# Reworking a Nanobody Against Antibiotic Biosynthesis Monooxygenase

The target is an antibiotic biosynthesis monooxygenase from Thermincola.

Target sequence: MIISIGRLVFKPGMEAKGLETVFENSALGAEQKGCLEATVLQNLDNPAEVLLISKWQDQVSYSNAITNLKRDPKARRLFLKVLPQLEKQPTYASYKILPT

Starting nanobody, numbered (like the target) by simple count along the chain: EVQLVESGGGLVQAGGSLGLSCSASGLTISERFNGWYRQAPGKQREFVARIIGEDILDYADTVKGRFTISRDNAKNTVYLQMNSLKPEDTAVYYCSSFEMLSPSYWGQGTLVTVSS

Co-folded model of the target and the binder:
């Protein structure tokens, strides 16, 4: 299973508008085949910071979803909409869940 | 191997001008978003300018009207023209390249010192 984490930091005063855009983005990710879970987290100590966390069945479903979203005009438009609302460059990372 | 290499930093007097360049290799800047950030000693890295989409330019309020970001896709190079420089513009300047759902890349930085 794969966890994807996107980190966004909004400009002061843009948090509410930014979250609205982020929820629409998260919904598009949740529609992709093999998405098991999609969650938006807000940092308790810094409300301008949010994490977009998604859980994926396997590497193949995750890779296909990334390809589909990068080609999707709606996903692209939402990303372009959120960028001016950000204080910092967005970062993305993905993780394999290790067995314990 | 992705590399971003900044150049053009140096010492300049207040009111002066300086042009920075960022040469990219291992990626194509026209397919990504590009930006400049800066970090003064003891401070957090802060946004300066970015290119969003084909014609959308975004600037920090502190540099609007003084700084201009541009790019040359044929040379795979991003530029920052800095005019009317102030001592508070003194920082290490970093170029960046990013895209949705993809790793972000940073240069090693170039020092700009603005003397009063």
């Amino acid at each position: 299973m794969i966890i994807s984490i996107g980190r966004l930091v909004f400009k002061p005063g843009m948090e509410a508008k930014g979250l609205e855009t982020v929820f629409e983005n998260s919904a598009l990710g949740a529609e992709q085949k093999g998405c098991l879970e999609a969650t938006v987290l807000q940092n308790l100590d810094n409300p301008a910071e949010v994490l977009l966390i998604s859980k994926w069945q396997d590497q193949v479903s995750y890779s296909n979803a990334i390809t589909n979203l990068k080609r999707d005009p709606k996903a692209r438009r939402l990303f372009l909409k959120v960028l001016p609302q950000l204080e910092k460059q967005p970062t993305y990372a993905s993780y394999k869940i290790l067995p314990t | 191997e992705v590399q971003l290499v900044e150049s053009g930093g140096g010492l300049v007097q207040a009111g002066g001008s300086l042009g920075l360049s960022c040469s990219a290799s291992g990626l194509t800047i026209s397919e990504r978003f590009n930006g400049w950030y800066r970090q003064a000693p003891g401070k957090q890295r802060e946004f300066v300018a970015r290119i969003i989409g084909e014609d959308i330019l975004d600037y920090a309020d502190t540099v609007k009207g003084r700084f201009t970001i541009s790019r040359d896709n044929a040379k795979n190079t991003v530029y920052l023209q800095m005019n009317s420089l102030k001592p508070e513009d003194t920082a290490v300047y970093y170029c960046s390249s990013f895209e949705m759902l993809s790793p972000s890349y940073w240069g090693q930085g170039t020092l700009v010192t603005v003397s009063s």

All structures and binding outcomes below are computed, not measured, and any of them could be mistaken.

## R50Y + F98Q

The variant R50Y + F98Q is expected to be a much weaker binder than the starting design, which remains the incumbent. In the incumbent, R50 in CDR2 hydrogen-bonds through its side chain to the backbone of target residues L83 and L86, although its positive charge also sits close to the target's K11. F98 in CDR3 lies against F79, L83, Q89 and P90 of the target. The model of the variant gives no reliable placement for Y50 or Q98, so their new contacts are unknown. Glutamine is polar and probably a poor substitute for phenylalanine beside F79 and L83, but the two replacements were made together and their effects cannot be separated.

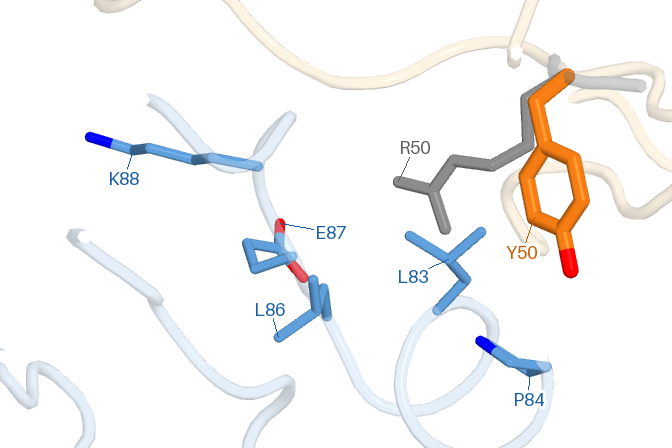
R50Y laid onto the earlier design's pose, with the old side chain in gray, the new one in orange and target residues L83, P84, L86, E87 and K88 in blue. In every panel, a dashed line is a polar contact in that particular model; some don't hold up in repeat predictions, and the text doesn't count them.

## M100E

With M100E, predicted affinity falls, and the incumbent stands. M100 is a CDR3 residue whose long, flexible, greasy side chain rests on the target's K70, A75 and F79. The modelled position of E100 is too uncertain to read contacts from. A glutamate might have been expected to pair with K70, but it would also bring a negative charge to A75 and F79. The likely reason for the loss is that this charge is a poor match for those nonpolar neighbors.

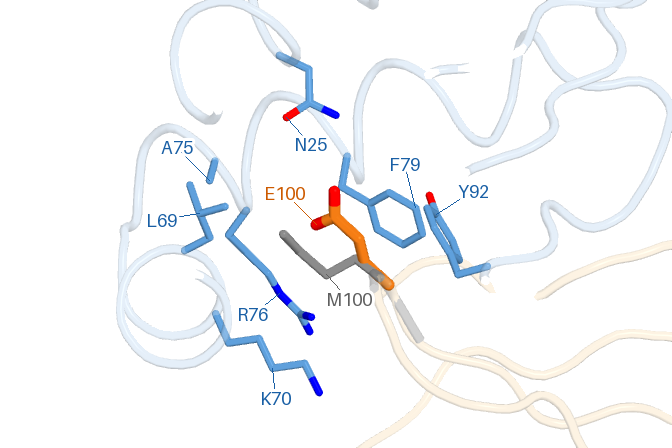
M100E with target residues N25, L69, K70, A75, R76, F79 and Y92.

## I52G + L101P

Predicted binding is greatly reduced by I52G + L101P, so neither replacement is kept. I52, in CDR2, covers the target's L83 and P84. L101, in CDR3, reaches a different greasy patch formed by I66, L69 and Y92. Neither G52 nor P101 can be placed with confidence. Glycine has no side chain with which to cover L83 and P84, and proline is smaller than leucine and more rigid, so lost nonpolar contact is a reasonable inference. How much each replacement contributes is not known.

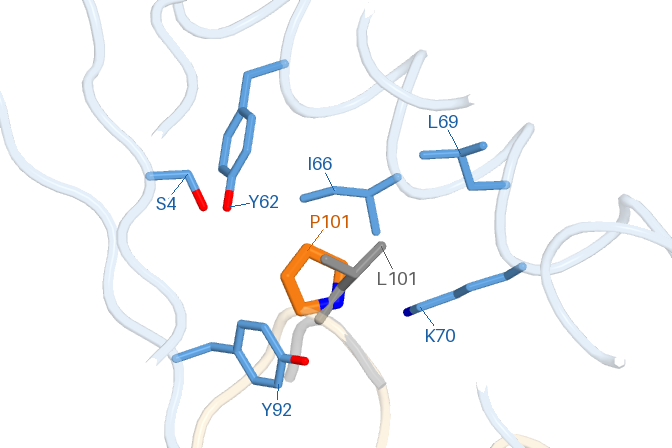
L101P with target residues S4, Y62, I66, L69, K70 and Y92.

## I52E + F98L

The pair I52E + F98L is predicted to be neutral, and the incumbent is retained. This time the model is clear enough to compare contacts. I52 gives up its place against the target's L83 and P84, and E52 instead forms a salt bridge with the target's R76. L98 still lies against F79, Q89 and P90 but no longer reaches L83. Nearby, the binder's I56 now touches L80, while R50 loses its hydrogen bond to the backbone of L83 and no longer sits close to K11. A plausible reading is that the new pairing of opposite charges offsets the lost nonpolar contact. The result does not show that either replacement would be neutral alone.

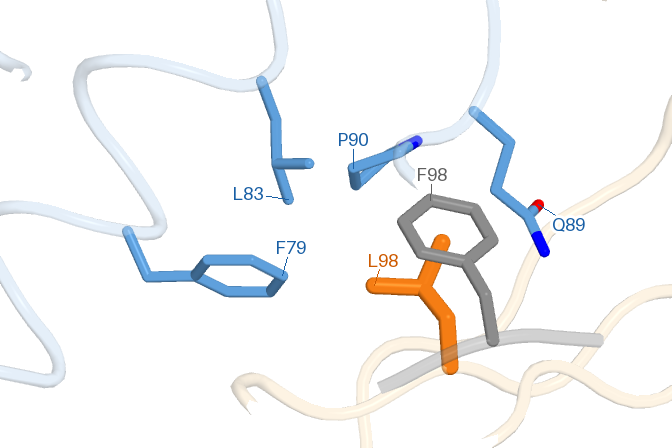
F98L with target residues F79, L83, Q89 and P90.

## F33V

F33V alone leaves predicted binding essentially unchanged, and the incumbent keeps F33. This CDR1 phenylalanine lies against the target's F79, L80 and L83. The smaller V33 still meets F79 and L83 but gives up L80, which the binder's I52 now touches instead. Elsewhere, S104 loses its hydrogen bond to the backbone of P90. Valine is nonpolar like phenylalanine, which may be why the patch accepts it despite its smaller size.

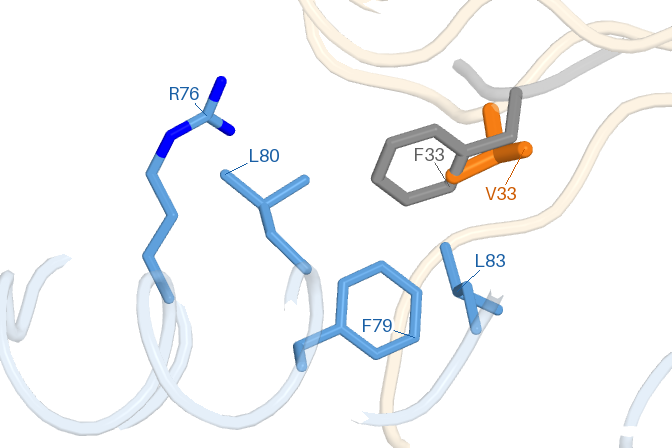
F33V with target residues R76, F79, L80 and L83.

## S97N + E99K

The variant S97N + E99K is expected to be a far weaker binder, and it is set aside. Both positions are in CDR3 and make only slight contact in the incumbent: S97 grazes the target's Q89, and E99 lies at the edge of R76, F79 and Y92. Neither new side chain has a trustworthy modelled position. The reversal of charge at 99 is the easier change to suspect, since K99 would bring a positive charge toward the target's R76, with K70 also nearby. That remains an inference, because N97 was introduced at the same time.

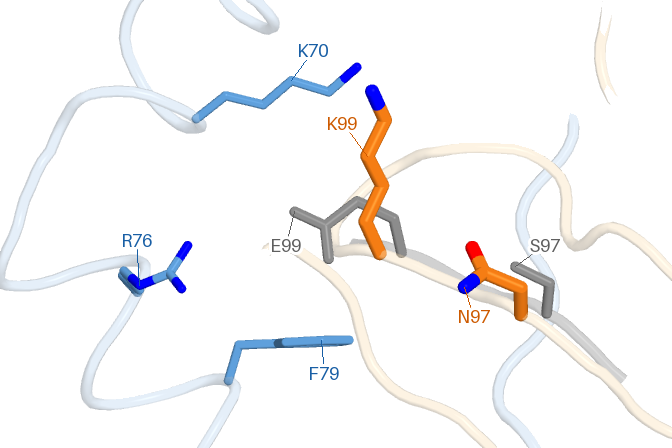
S97N and E99K with target residues K70, R76 and F79.

## I52L + F98R + S102A

Combining I52L, F98R and S102A is predicted to be strongly deleterious, and the incumbent is unchanged. I52 covers L83 and P84 of the target, F98 lies against F79, L83, Q89 and P90, and S102 hydrogen-bonds to K70. The model settles on no dependable arrangement for any of the three new side chains. I52L is a mild change, from one nonpolar side chain to another of similar size. F98R is more drastic, placing a positive charge where an aromatic ring met F79 and L83, and it may account for much of the loss. The combination cannot prove this.

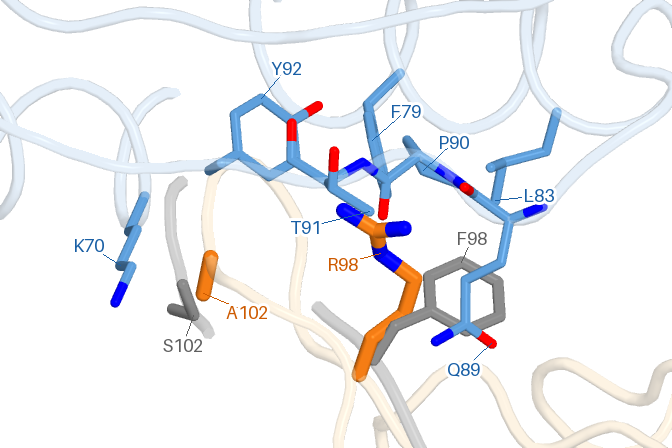
F98R and S102A laid onto the earlier design's pose, with target residues K70, F79, L83, Q89, P90, T91 and Y92.

## F98W + E99V + S102L

Predicted affinity drops sharply with F98W + E99V + S102L, and none of the three is carried forward. The starting contacts are F98 against F79, L83, Q89 and P90, E99 at the margin of R76, F79 and Y92, and S102 hydrogen-bonded to K70, all on the target. None of the replacements is confidently positioned. Tryptophan keeps the aromatic character of position 98 but is larger, while valine and leucine remove a negative charge and a polar group close to the target's basic residues. Poor fit and lost polar pairing are both possible causes, and this variant does not distinguish them.

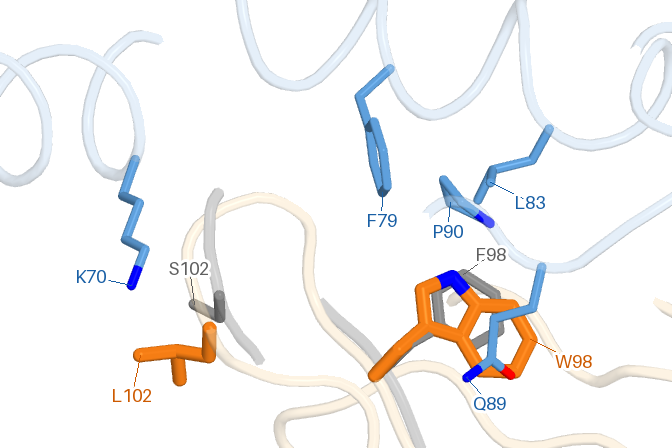
F98W and S102L laid onto the earlier design's pose, with target residues K70, F79, L83, Q89 and P90.

## S97H

S97H is predicted to be neutral, so the incumbent stays in place. In CDR3, S97 only brushes the target's Q89, and H97 does the same. A few contacts shift around it: Y37 hydrogen-bonds to the side chain of Q89 rather than its backbone, and S104 loses its bond to the backbone of P90. Because position 97 contributes so little contact either way, a small effect is unsurprising.

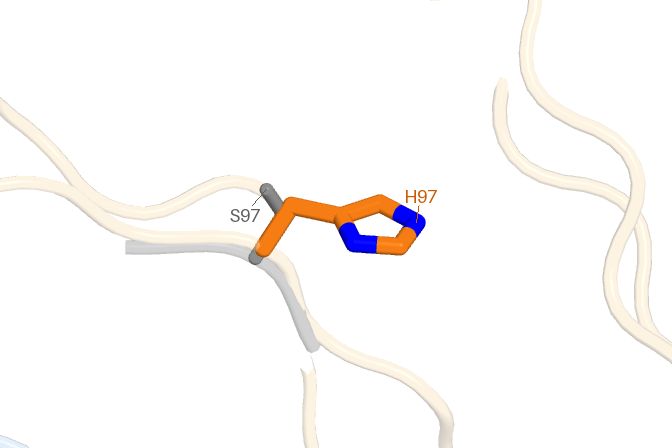
S97H, with no target residue close enough to be drawn.

## R50L + I56K

The variant R50L + I56K is expected to be a stronger binder and becomes the incumbent, carrying L50 and K56 forward. Both positions are in CDR2. R50 gives up its hydrogen bonds to the backbone of the target's L83 and L86, and L50 makes only light contact with L83. Neither I56 nor K56 holds a lasting contact with the target. In CDR3, S104 now lies against Q89 and T91, and the backbone of Y105 hydrogen-bonds to Q89, though S104 loses its own hydrogen bond to that residue. One likely benefit is relief of the repulsion between R50 and the target's K11. The gain still belongs to the pair, since neither replacement was tested alone.

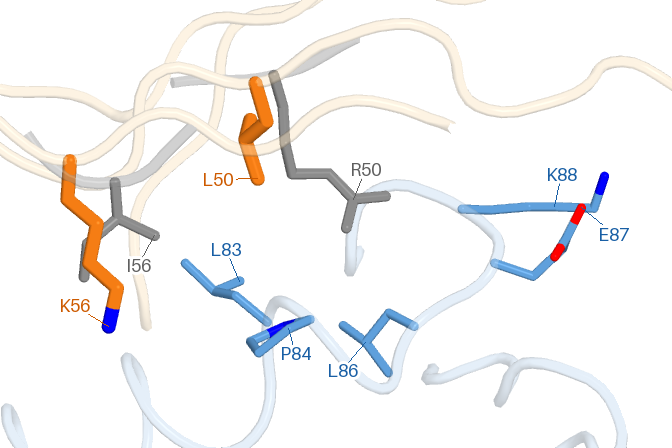
R50L and I56K with target residues L83, P84, L86, E87 and K88.

## N34Q + S102G + Y105D

With N34Q, S102G and Y105D together, predicted binding is improved again. The variant becomes the incumbent, and Q34, G102 and D105 join L50 and K56. N34, in CDR1, has no lasting target contact, and neither does Q34. S102 loses its hydrogen bond to the target's K70, leaving G102 merely near Y92. Y105 loses its backbone hydrogen bond to Q89, and D105 only skims that residue. The notable gain is at E99, whose salt bridge moves from the target's R76 to K70. Removing the serine side chain may leave K70 freer to pair with E99, but the improvement cannot be assigned to any one of the three replacements.

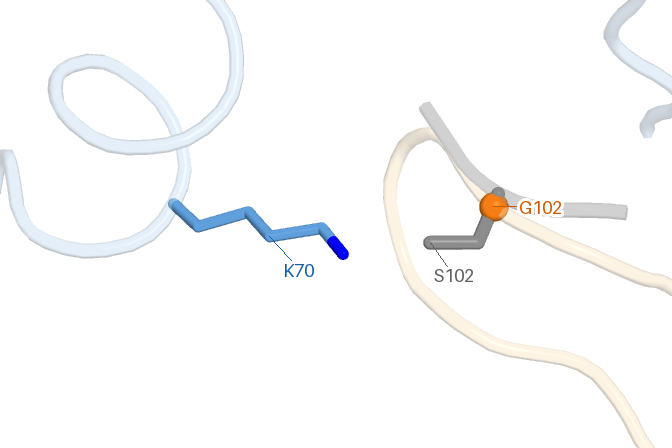
S102G with target residue K70.

## F33V + E99K

F33V + E99K is predicted to be a far weaker binder than the new incumbent, which is kept. F33 lies against the target's F79, L80 and L83, and E99 forms the salt bridge with K70. The variant's model fixes neither V33 nor K99 reliably. F33V was neutral by itself in the starting design, which points suspicion at E99K: a lysine there would face the target's K70 with like charge. The background has changed since that earlier test, however, so the inference is not certain.

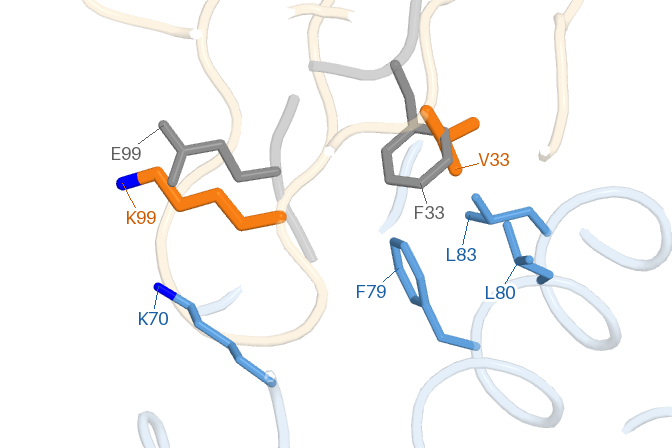
F33V and E99K with target residues K70, F79, L80 and L83.

## D58F + S96H + L101Y

Predicted binding is greatly reduced by D58F + S96H + L101Y, and the incumbent remains. D58, in CDR2, forms a salt bridge with the target's K11 and rests against P84. In CDR3, S96 hydrogen-bonds to Q89, and L101 fills the patch of I66, L69 and Y92. No new side chain receives a confident position. Phenylalanine cannot replace the charge that D58 offers K11, which is one probable cost. The other two replacements may also contribute.

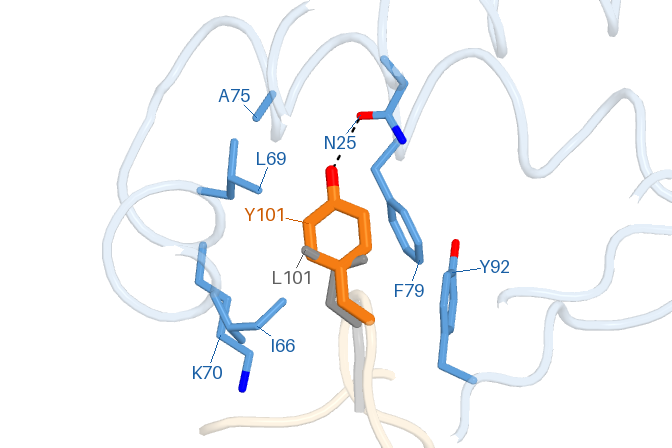
L101Y with target residues N25, I66, L69, K70, A75, F79 and Y92.

## D58P

D58P, a single replacement, is predicted to be strongly deleterious and is not adopted. The salt bridge to the target's K11 and the contact with P84 both disappear, and P58 has no lasting contact of its own. The effects extend into the framework, where Y37 leaves the target's K88 and F47 loses both its backbone hydrogen bond to E87 and its contact with that residue. S104 gains a hydrogen bond to Q89, evidently too little to compensate. The simplest inference is that an uncharged residue leaves K11 without its partner.

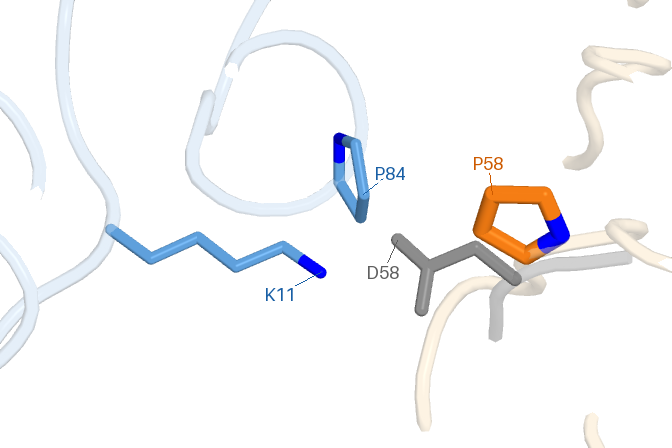
D58P with target residues K11 and P84.

## F33Y

F33Y is also expected to make a much weaker binder, so F33 stays. The modelled contacts at the position hardly differ: Y33 lies against the target's F79, L80 and L83, just as F33 does. The visible loss is at F47, which gives up its contact and backbone hydrogen bond with E87. Tyrosine adds a polar hydroxyl to a largely nonpolar setting, which may carry a cost, but the contacts do not explain so large a drop.

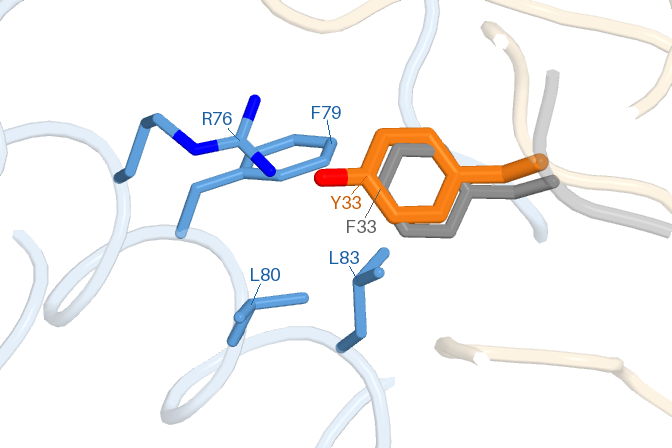
F33Y with target residues R76, F79, L80 and L83.

## Y59N

For Y59N, predicted affinity falls steeply, and the incumbent holds. Y59 is a CDR2 residue with no lasting contact to the target, and N59 cannot be placed reliably. The contacts therefore give no direct explanation. Asparagine is much smaller and lacks the aromatic ring, so Y59 may matter by supporting the binder's own loop, though nothing here tests that idea.

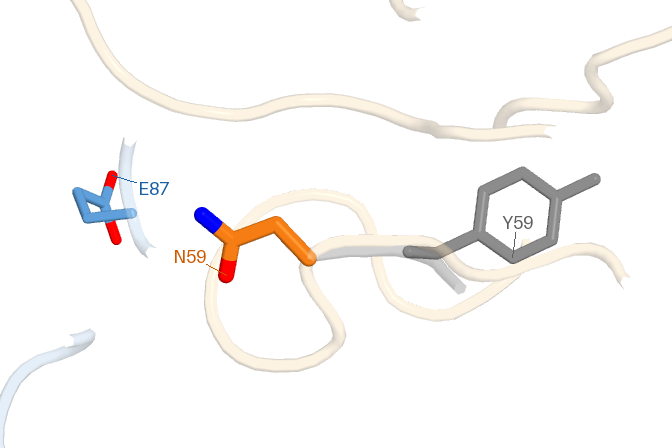
Y59N laid onto the earlier design's pose, with target residue E87.

## G53T

G53T is predicted to be beneficial, and T53 enters the incumbent alongside the five earlier replacements. G53, in CDR2, has no lasting contact with the target. T53 lies against the target's L80. Since this is a single replacement, the predicted gain can be credited to it, and the probable reason is that threonine supplies a small side chain, including a methyl group, where glycine offered none.

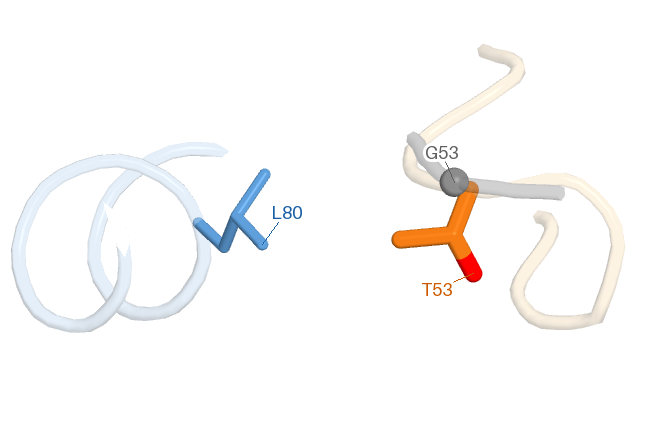
G53T with target residue L80.

## S96W

S96W is expected to weaken binding severely, and the incumbent keeps S96. The new side chain looks well occupied: W96 retains the hydrogen bond to the target's Q89 and also lies against Q89 and P90. Yet F47 loses its contact and backbone hydrogen bond with E87, and I52 no longer touches L83. The bulk of tryptophan probably disturbs the fit of its surroundings, so contacts gained at one position do not guarantee a better interface.

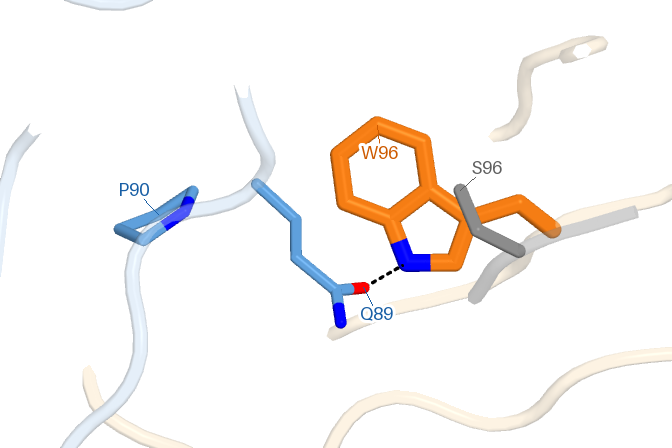
S96W with target residues Q89 and P90.

## The Resulting Design

The best design overall is the G53T variant, which combines N34Q, R50L, G53T, I56K, S102G and Y105D. It is predicted to bind far more strongly than the starting nanobody, and its modelled interface is confident.

Final sequence: EVQLVESGGGLVQAGGSLGLSCSASGLTISERFQGWYRQAPGKQREFVALIITEDKLDYADTVKGRFTISRDNAKNTVYLQMNSLKPEDTAVYYCSSFEMLGPSDWGQGTLVTVSS

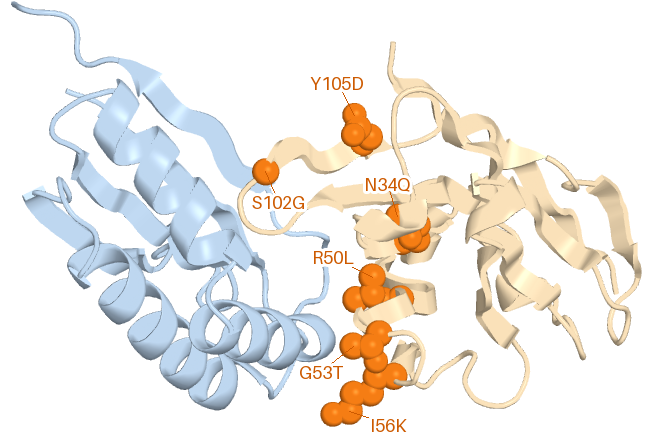
The whole final complex, with the target in pale blue, the binder in pale orange and the side chains that differ from the start as orange spheres.

## What This Target Wants from a Binder

The predictions favor a nonpolar center with well-placed charges around it. Binder residues F33, I52, T53 and F98 cover the target's F79, L80, L83 and P84, while M100 and L101 extend the contact toward A75, I66, L69 and Y92. At 33, phenylalanine is the safe choice: valine alone was neutral in the starting design, but tyrosine was strongly unfavorable in a later one. At 98, a nonpolar side chain seems best. Leucine was tolerated alongside I52E, whereas glutamine, arginine and tryptophan appeared only in failed combinations. M100 should not become glutamate, and L101 is best left alone, although its replacements were never tested singly.

Charge should complement the target's basic residues. D58 pairs with K11, and its loss to proline was costly. E99 pairs with K70, and both variants carrying lysine there did badly, though always with a second replacement. Removing R50 from the neighborhood of K11 accompanied a gain, but I56K was present too.

Size matters near Q89, where S96 is favored over tryptophan. Position 97 accepts histidine. At 102, glycine belonged to a successful trio, so the serine's hydrogen bond to K70 does not appear essential. Finally, Y59 is worth preserving despite its lack of target contact. The broad advice is to keep the greasy center, match charge with opposite charge, fill small gaps modestly and avoid bulk where the fit is already close.